Scientist: The binder, a nanobody, covers a patch of loops and neighbouring strands on the anaphase-promoting complex subunit 4 WD40 domain-containing protein of Heterosigma akashiwo. Numbering is sequential along each chain, with no antibody scheme.

Target: MCACTTTLRATSSCNAADVAPDGAAVLTGHQDGGLRFWDVRSGAKVNDIKSLHQSQITSVMYSPDNASTILTNSRDNTLKLVDARTYEVITTMSHPSYRTSYNWSRTTFSPNGAYAAAGSGDGSVFVFDVYDGSVKTILTHHRSAVSSCYWSSSQLMSCDREGFLTLWS

Starting nanobody: QVQLVETGGGLVQAGGSLRLSCATSGFDLSRSVSGWYRQAPGKERELVASIYVNGLTRYADSVKGRFTISRDNAKNTISLEMNSLKPDDTAVYYCNIQDEDKIFEFNWGQGTQVTVSS

A model of the two together, with the target as the first chain:
């Protein structure tokens, strides 16, 4: 039996969340393209970046350097790197062939925080350099839309609409 | 073959300074992402400072303004200047290098202990 300890209320549907390493802050990405920051103890909204993206945010993730930056993905077919202290966009990442297919599409940082991996509707996995925005590589194997990527240690993983999981090395 | 060797750790009083050095071989540092990580007992390893291929540096909030990462491509070294040290900085410090052309190869040193006494 689970019990709710705190409820946080936003004016737009939440598609993605992440928690700061110290557990004190929560980050949420929303249907209205906004990125919101919450204090866990008080339940109060600490900040709100309205219209960060031009469409739904599908994924949010704190960077592995103790959360100095945030990676976002959106149905506007871009990723953004956002400074977690200033709330300014550092980098916008895109490519003509990169398409986000789902409101729940999940993107990830590399372990050192230098890259972002993102699955595309055509089955490609894009790896972007997060600070210059360039495409480092496009990984091809999946035959349907890639909905989720996870990058732990030296192992990048991706999964697609048809239930296939690919391990890259 | 690739190698990373950290040096410069030790015991220091709070408020003191240390300079860590990572001697590298088998890397082109001008084409690598370099970083320093630390791990205190019972805690997860955390990224402390990084320097990207283009020279951009990033720091964890807990060390910003006190620590400086640098690299010397000619000497194949990565350094971490640590000033105003606090007991909370006590940890094993590791350097890490990732060649931009080998996005799946994250290379670690063996670590060097830093202990800050109050």
């Amino acid at each position: 039996m689970c019990a709710c300890t705190t409820t946080l209320r936003a004016t737009s549907s939440c598609n993605a969340a992440d928690v700061a390493p110290d557990g004190a802050a929560v980050l949420t990405g929303h249907q209205d393209g906004g990125l919101r920051f919450w204090d866990v103890r008080s339940g109060a909204k600490v900040n709100d970046i309205k219209s960060l993206h031009q469409s739904q945010i599908t994924s949010v993730m704190y960077s592995p350097d103790n959360a100095s930056t945030i990676l976002t993905n959106s149905r506007d077919n871009t990723l953004k790197l956002v400074d977690a202290r200033t709330y300014e966009v550092i980098t916008t990442m895109s490519h003509p062939s990169y398409r986000t297919s789902y409101n729940w599409s999940r993107t990830t940082f590399s372990p050192n925080g230098a890259y972002a991996a993102a699955g595309s509707g055509d089955g490609s996995v894009f790896v972007f350099d997060v600070y210059d925005g360039s495409v480092k590589t496009i990984l091809t194997h999946h035959r349907s839309a890639v909905s989720s990527c996870y990058w732990s240690s030296s192992q990048l993983m991706s999964c697609d609409r048809e239930g296939f999981l690919t391990l890259w090395s | 073959q690739v190698q990373l060797v950290e040096t410069g750790g030790g015991l220091v009083q709070a408020g003191g300074s240390l300079r860590l050095s990572c001697a590298t071989s088998g890397f082109d540092l001008s084409r690598s992402v370099s970083g320093w990580y630390r791990q205190a007992p019972g805690k997860e390893r955390e990224l402390v400072a990084s320097i990207y291929v283009n020279g951009l540096t990033r720091y964890a909030d807990s060390v910003k303004g006190r620590f400086t990462i640098s690299r010397d491509n000619a000497k194949n070294t990565i350094s971490l200047e640590m000033n105003s040290l606090k007991p909370d900085d006590t940890a094993v410090y590791y350097c890490n290098i990732q060649d931009e052309d080998k996005i799946f190869e994250f290379n670690w040193g063996q670590g060097t202990q830093v202990t800050v006494s109050s």

Colleague: Structures and binding changes alike are computed from modelled interfaces, not measured. Each design is compared with the parent sequence, meaning the best so far.

Scientist: The binder's F106, in CDR3, rests against target P111 and N112. Is F106→Y likely to harm binding?

Colleague: No, it is likely beneficial, and joins the parent sequence. Tyrosine keeps both contacts and adds target S154, so its hydroxyl may suit this polar edge.

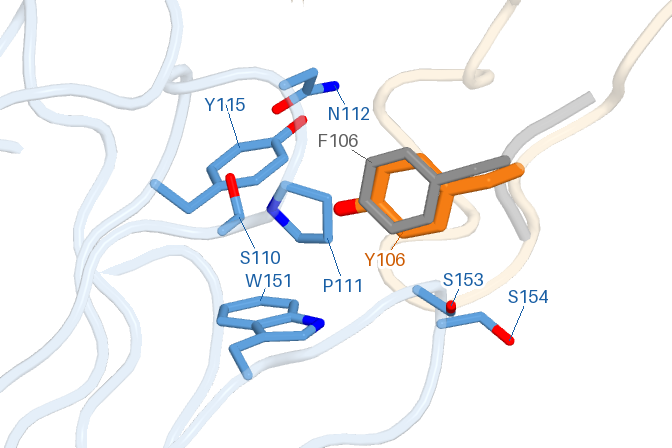
F106→Y near target P111, N112 and S154, with the old side chain gray, the new orange and target residues blue. The close-ups each come from a single predicted structure, whose polar contacts are dashed; the text follows the consensus of the predictions, so the two can differ.

Scientist: N54, in CDR2, has no steady target contact. Would N54→Q be an upgrade?

Colleague: No, a predicted downgrade. Glutamine hydrogen-bonds to target D129 and D132, but the binder's Q98 loses hold of target Y115, which may outweigh the gain.

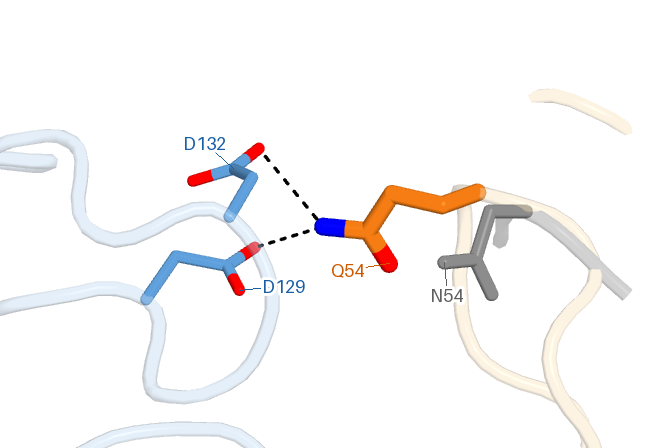
N54→Q beside target D129 and D132.

Scientist: CDR2's Y52 touches target Y131 and hydrogen-bonds to the N112 backbone. CDR3's Q98 hydrogen-bonds to target N112 and Y115. Are Y52→L and Q98→D together beneficial, detrimental or neutral?

Colleague: Strongly detrimental, as predicted. No reliable binding arrangement emerges, and this design cannot apportion blame between the swaps.

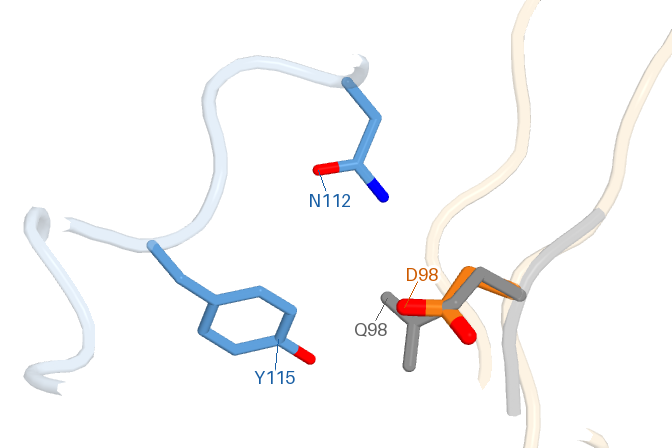
Q98→D near target N112 and Y115, laid onto the earlier design's pose.

Scientist: Besides those hydrogen bonds, Q98 leans on target Y115. Good or bad for binding: Q98→L?

Colleague: Very bad in the model, which cannot place the binder with confidence. Leucine is similar in size but offers no side-chain hydrogen bonds, so the amide probably matters.

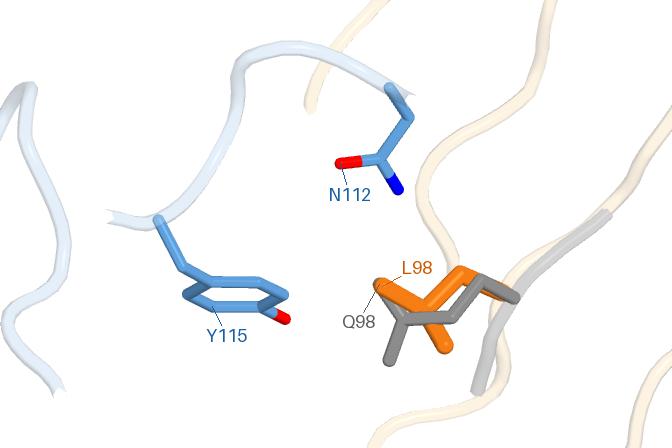
Q98→L near target N112 and Y115, overlaid on the earlier design's pose.

Scientist: CDR3's E100 forms a salt bridge with target K136. Does E100→S help or hurt?

Colleague: It is predicted to help, and is carried forward. A backbone hydrogen bond to K136 replaces the bridge. Exposed salt bridges often contribute little because water competes for both charges, which may apply here.

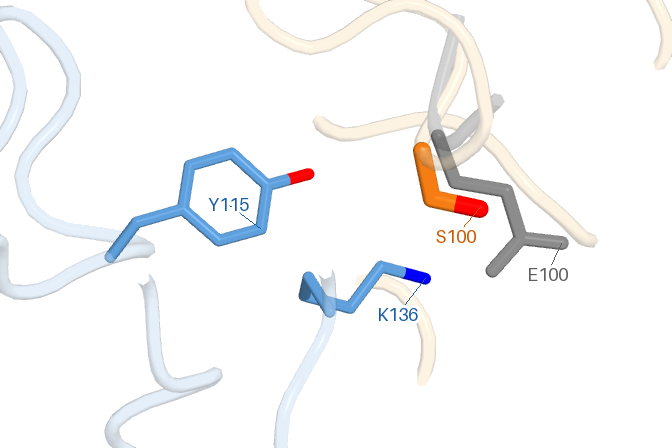
E100→S near target Y115 and K136.

Scientist: Y52 sits against target G113, A114 and Y131, bonding to the N112 backbone. Will Y52→W let the binder engage more strongly?

Colleague: No, far less strongly, by prediction. Tryptophan adds target V130 but loses the backbone bond. Elsewhere some contacts form, while binder R58 loses its bridge to target D83, and binder Q98 its bond to Y115. The larger ring may shift the whole fit.

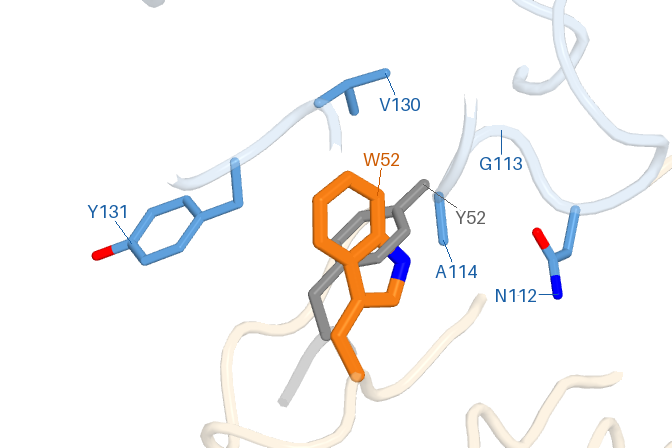
Y52→W among target N112, G113, A114, V130 and Y131.

Scientist: CDR2's R58 bridges to target D83 and touches Y131, but lies near the like-charged R85. Is R58→Q likely to be harmful?

Colleague: Yes, likely harmful. Glutamine hydrogen-bonds to Y131 but gives up the salt bridge. Attraction to D83 seems to outweigh repulsion from R85.

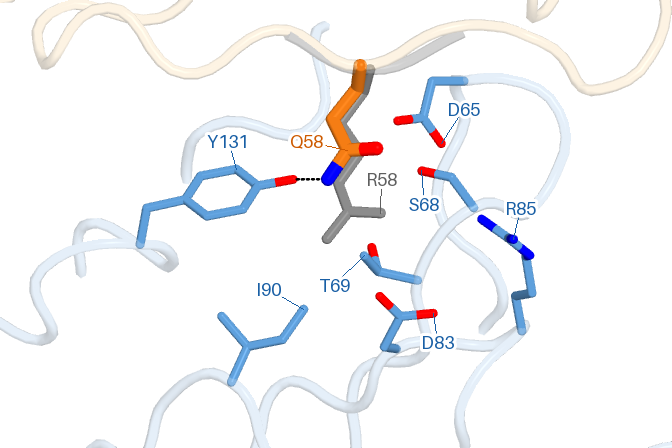
R58→Q near target D83, R85 and Y131.

Scientist: Suppose Q98, with its bonds to target N112 and Y115, gets the swap Q98→K. An upgrade?

Colleague: No, a steep computed downgrade, with no dependable docking. Lysine can donate hydrogen bonds but cannot accept them, and its charge may be unwelcome here.

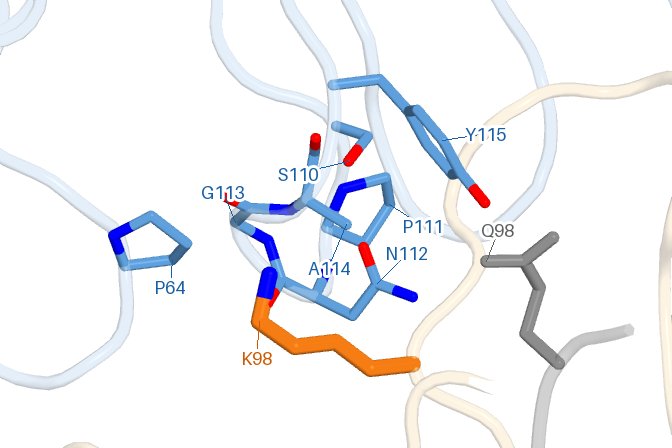
Q98→K near target N112 and Y115, placed on the earlier design's pose.

Scientist: CDR1's V33 nestles against target N112 and A114. Choose a label for V33→I: beneficial, detrimental or neutral.

Colleague: Highly detrimental, the model says. Isoleucine touches target Y115 instead, and the binder's Y52–N112, R58–D83 and Q98–Y115 links to the target all break. One extra carbon may overfill this spot.

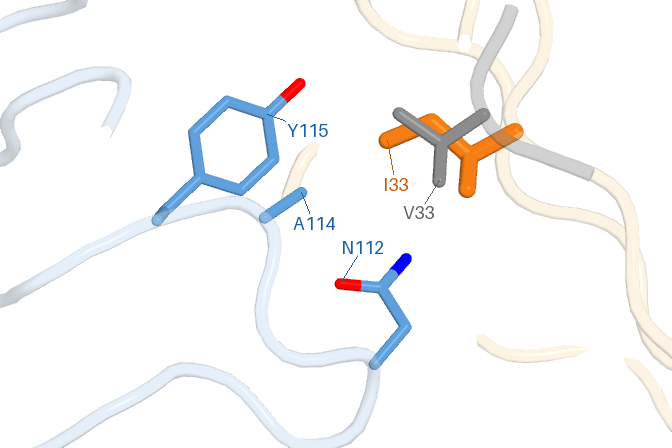
V33→I beside target N112, A114 and Y115.

Scientist: CDR3's F104 lies against target W151, L156, W168 and S169. Is F104→Q good or bad?

Colleague: Predicted to be very bad, leaving the binder's placement uncertain. A polar amide is probably a poor partner for two tryptophans and a leucine.

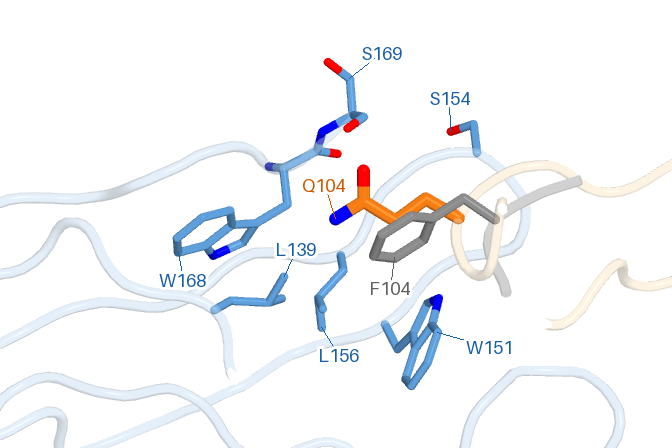
F104→Q near target W151, L156, W168 and S169.

Scientist: Q98 still bonds to target N112 and Y115. Does Q98→D on its own help or hurt?

Colleague: It hurts predicted binding greatly, with no trustworthy complex, even with Y52 intact. Aspartate is shorter, charged and unable to donate hydrogen bonds, so it presumably cannot replace the amide.

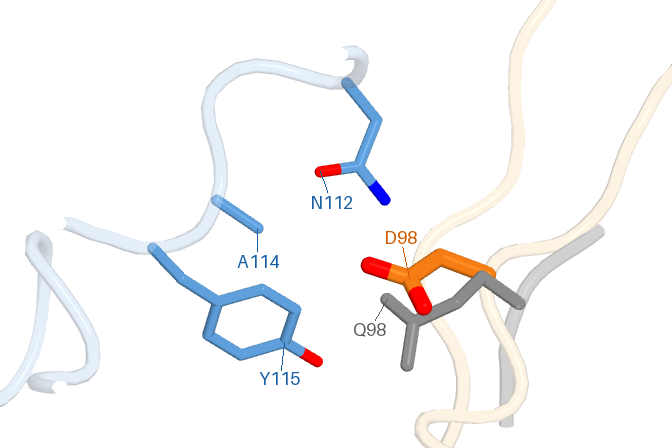
Q98→D near target N112, A114 and Y115, laid onto the earlier design's pose.

Scientist: Back to V33, against target N112 and A114. Will V33→S strengthen engagement?

Colleague: No, it is expected to weaken it sharply, and the model settles on no convincing orientation. Serine is smaller and polar. Taken with isoleucine, that suggests a snug, valine-sized nonpolar space.

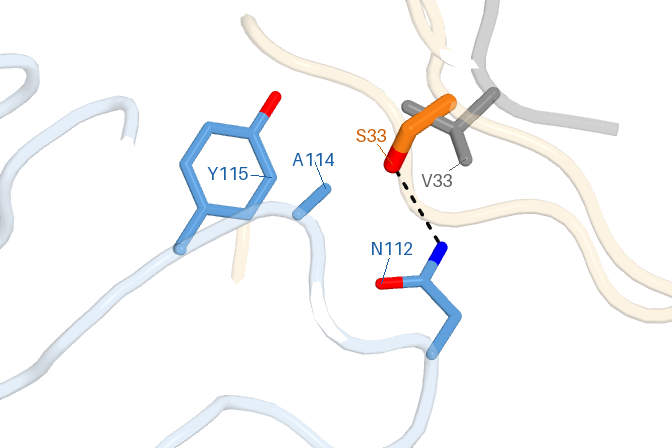
V33→S beside target N112, A114 and Y115.

Scientist: The binder's Y106 now contacts target N112 and S154. Is Y106→H likely to do harm?

Colleague: Yes, likely a great deal. Histidine only grazes target N112 and S153. Its smaller, more polar ring probably covers this edge less well than phenylalanine or tyrosine.

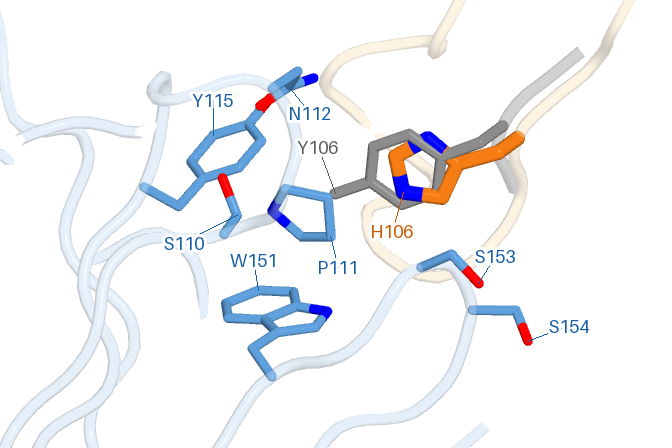
Y106→H near target N112, S153 and S154.

Scientist: In CDR2, N54 just brushes target Y131, while L56 rests on it. Would N54→Q with L56→I be an upgrade?

Colleague: Yes, a predicted upgrade, and both enter the parent sequence. Both new residues touch Y131, and Q54 hydrogen-bonds to target D129 and D132. N54→Q alone fared worse, but that was before serine arrived at binder position 100, and L56→I never appears alone. Neither can take the credit, and the surrounding sequence may matter.

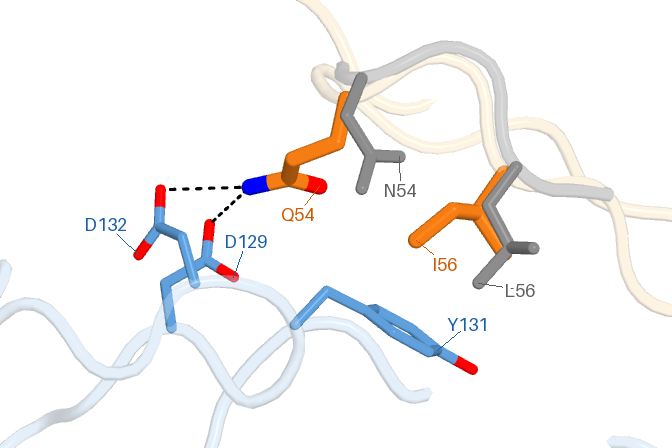
N54→Q and L56→I near target D129, Y131 and D132.

Scientist: With Y106 against target N112 and S154, how would you label Y106→G?

Colleague: Severely detrimental in the prediction, which finds no credible bound position. Glycine removes the ring and loosens the backbone, and either could unsettle CDR3.

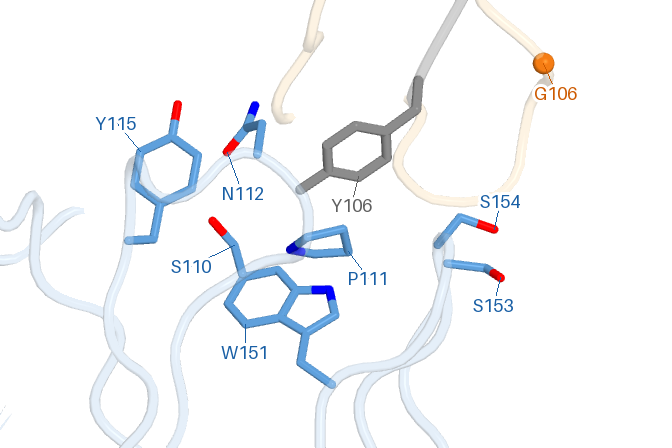
Y106→G near target N112 and S154, overlaid on the earlier design's pose.

Scientist: F104 still meets target W151, L156, W168 and S169. Good or bad: F104→L?

Colleague: Very bad, as modelled. Leucine gains target L139 but loses W151. Elsewhere contacts rearrange, and binder Q98 loses its bond to target Y115. Being nonpolar seems insufficient, so the broad aromatic ring probably counts.

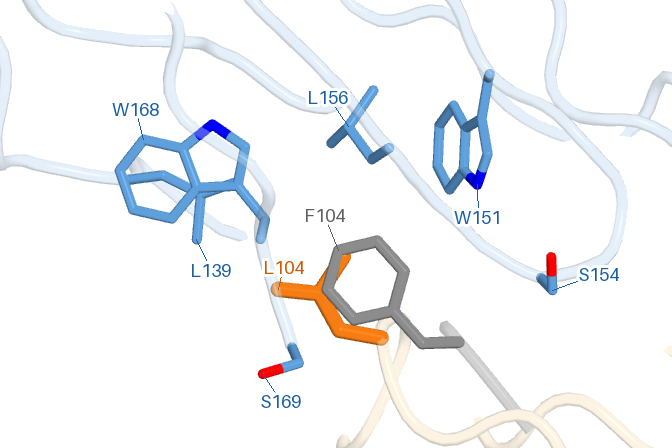
F104→L among target L139, W151, L156 and W168.

Scientist: CDR2's Y59 makes only glancing contact with target D65 and S68. Does Y59→F help or hurt?

Colleague: Neither, by prediction, so tyrosine stays. A backbone hydrogen bond to target R85 appears without evident benefit, and the hydroxyl seems to contribute little.

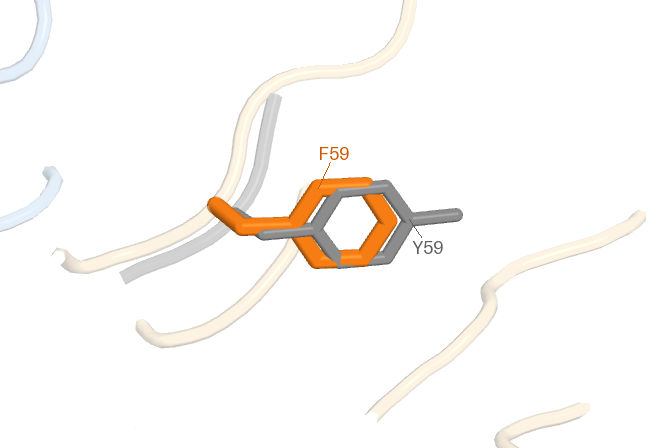
Y59→F, with no target residue close enough to be drawn.

Scientist: Which design comes out best overall?

Colleague: The one carrying N54→Q, L56→I, E100→S and F106→Y. It is predicted to bind far better than the start, with a confidently modelled interface.

Its sequence: QVQLVETGGGLVQAGGSLRLSCATSGFDLSRSVSGWYRQAPGKERELVASIYVQGITRYADSVKGRFTISRDNAKNTISLEMNSLKPDDTAVYYCNIQDSDKIFEYNWGQGTQVTVSS

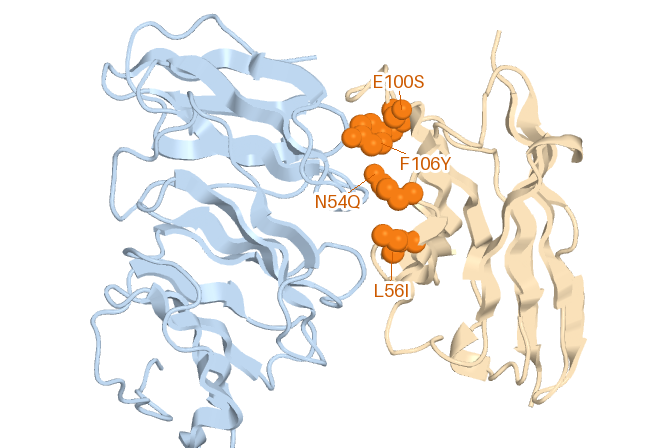
The whole final complex, target pale blue and binder pale orange, with side chains that differ from the start as orange spheres.

Scientist: So what does this target want from a binder?

Colleague: The predictions favor a close fit around the target's N112–Y115 stretch: a small nonpolar valine at binder position 33, tyrosine at 52 bonding to the backbone, and glutamine's neutral amide at 98. They favor phenylalanine at 104 against target W151, L156 and W168, tyrosine at 106 by N112 and S154, and arginine at 58 for target D83. Serine is preferred to glutamate at binder position 100, and Q54 with I56 is favored as a pair around target Y131.

They argue against extra bulk at binder positions 33 and 52, serine at 33, charged or purely nonpolar replacements at 98, and smaller side chains at 104 or 106. They also warn against gaining contacts at the expense of binder Q98's hydrogen bond to target Y115, whose loss recurs among the designs predicted to bind less well.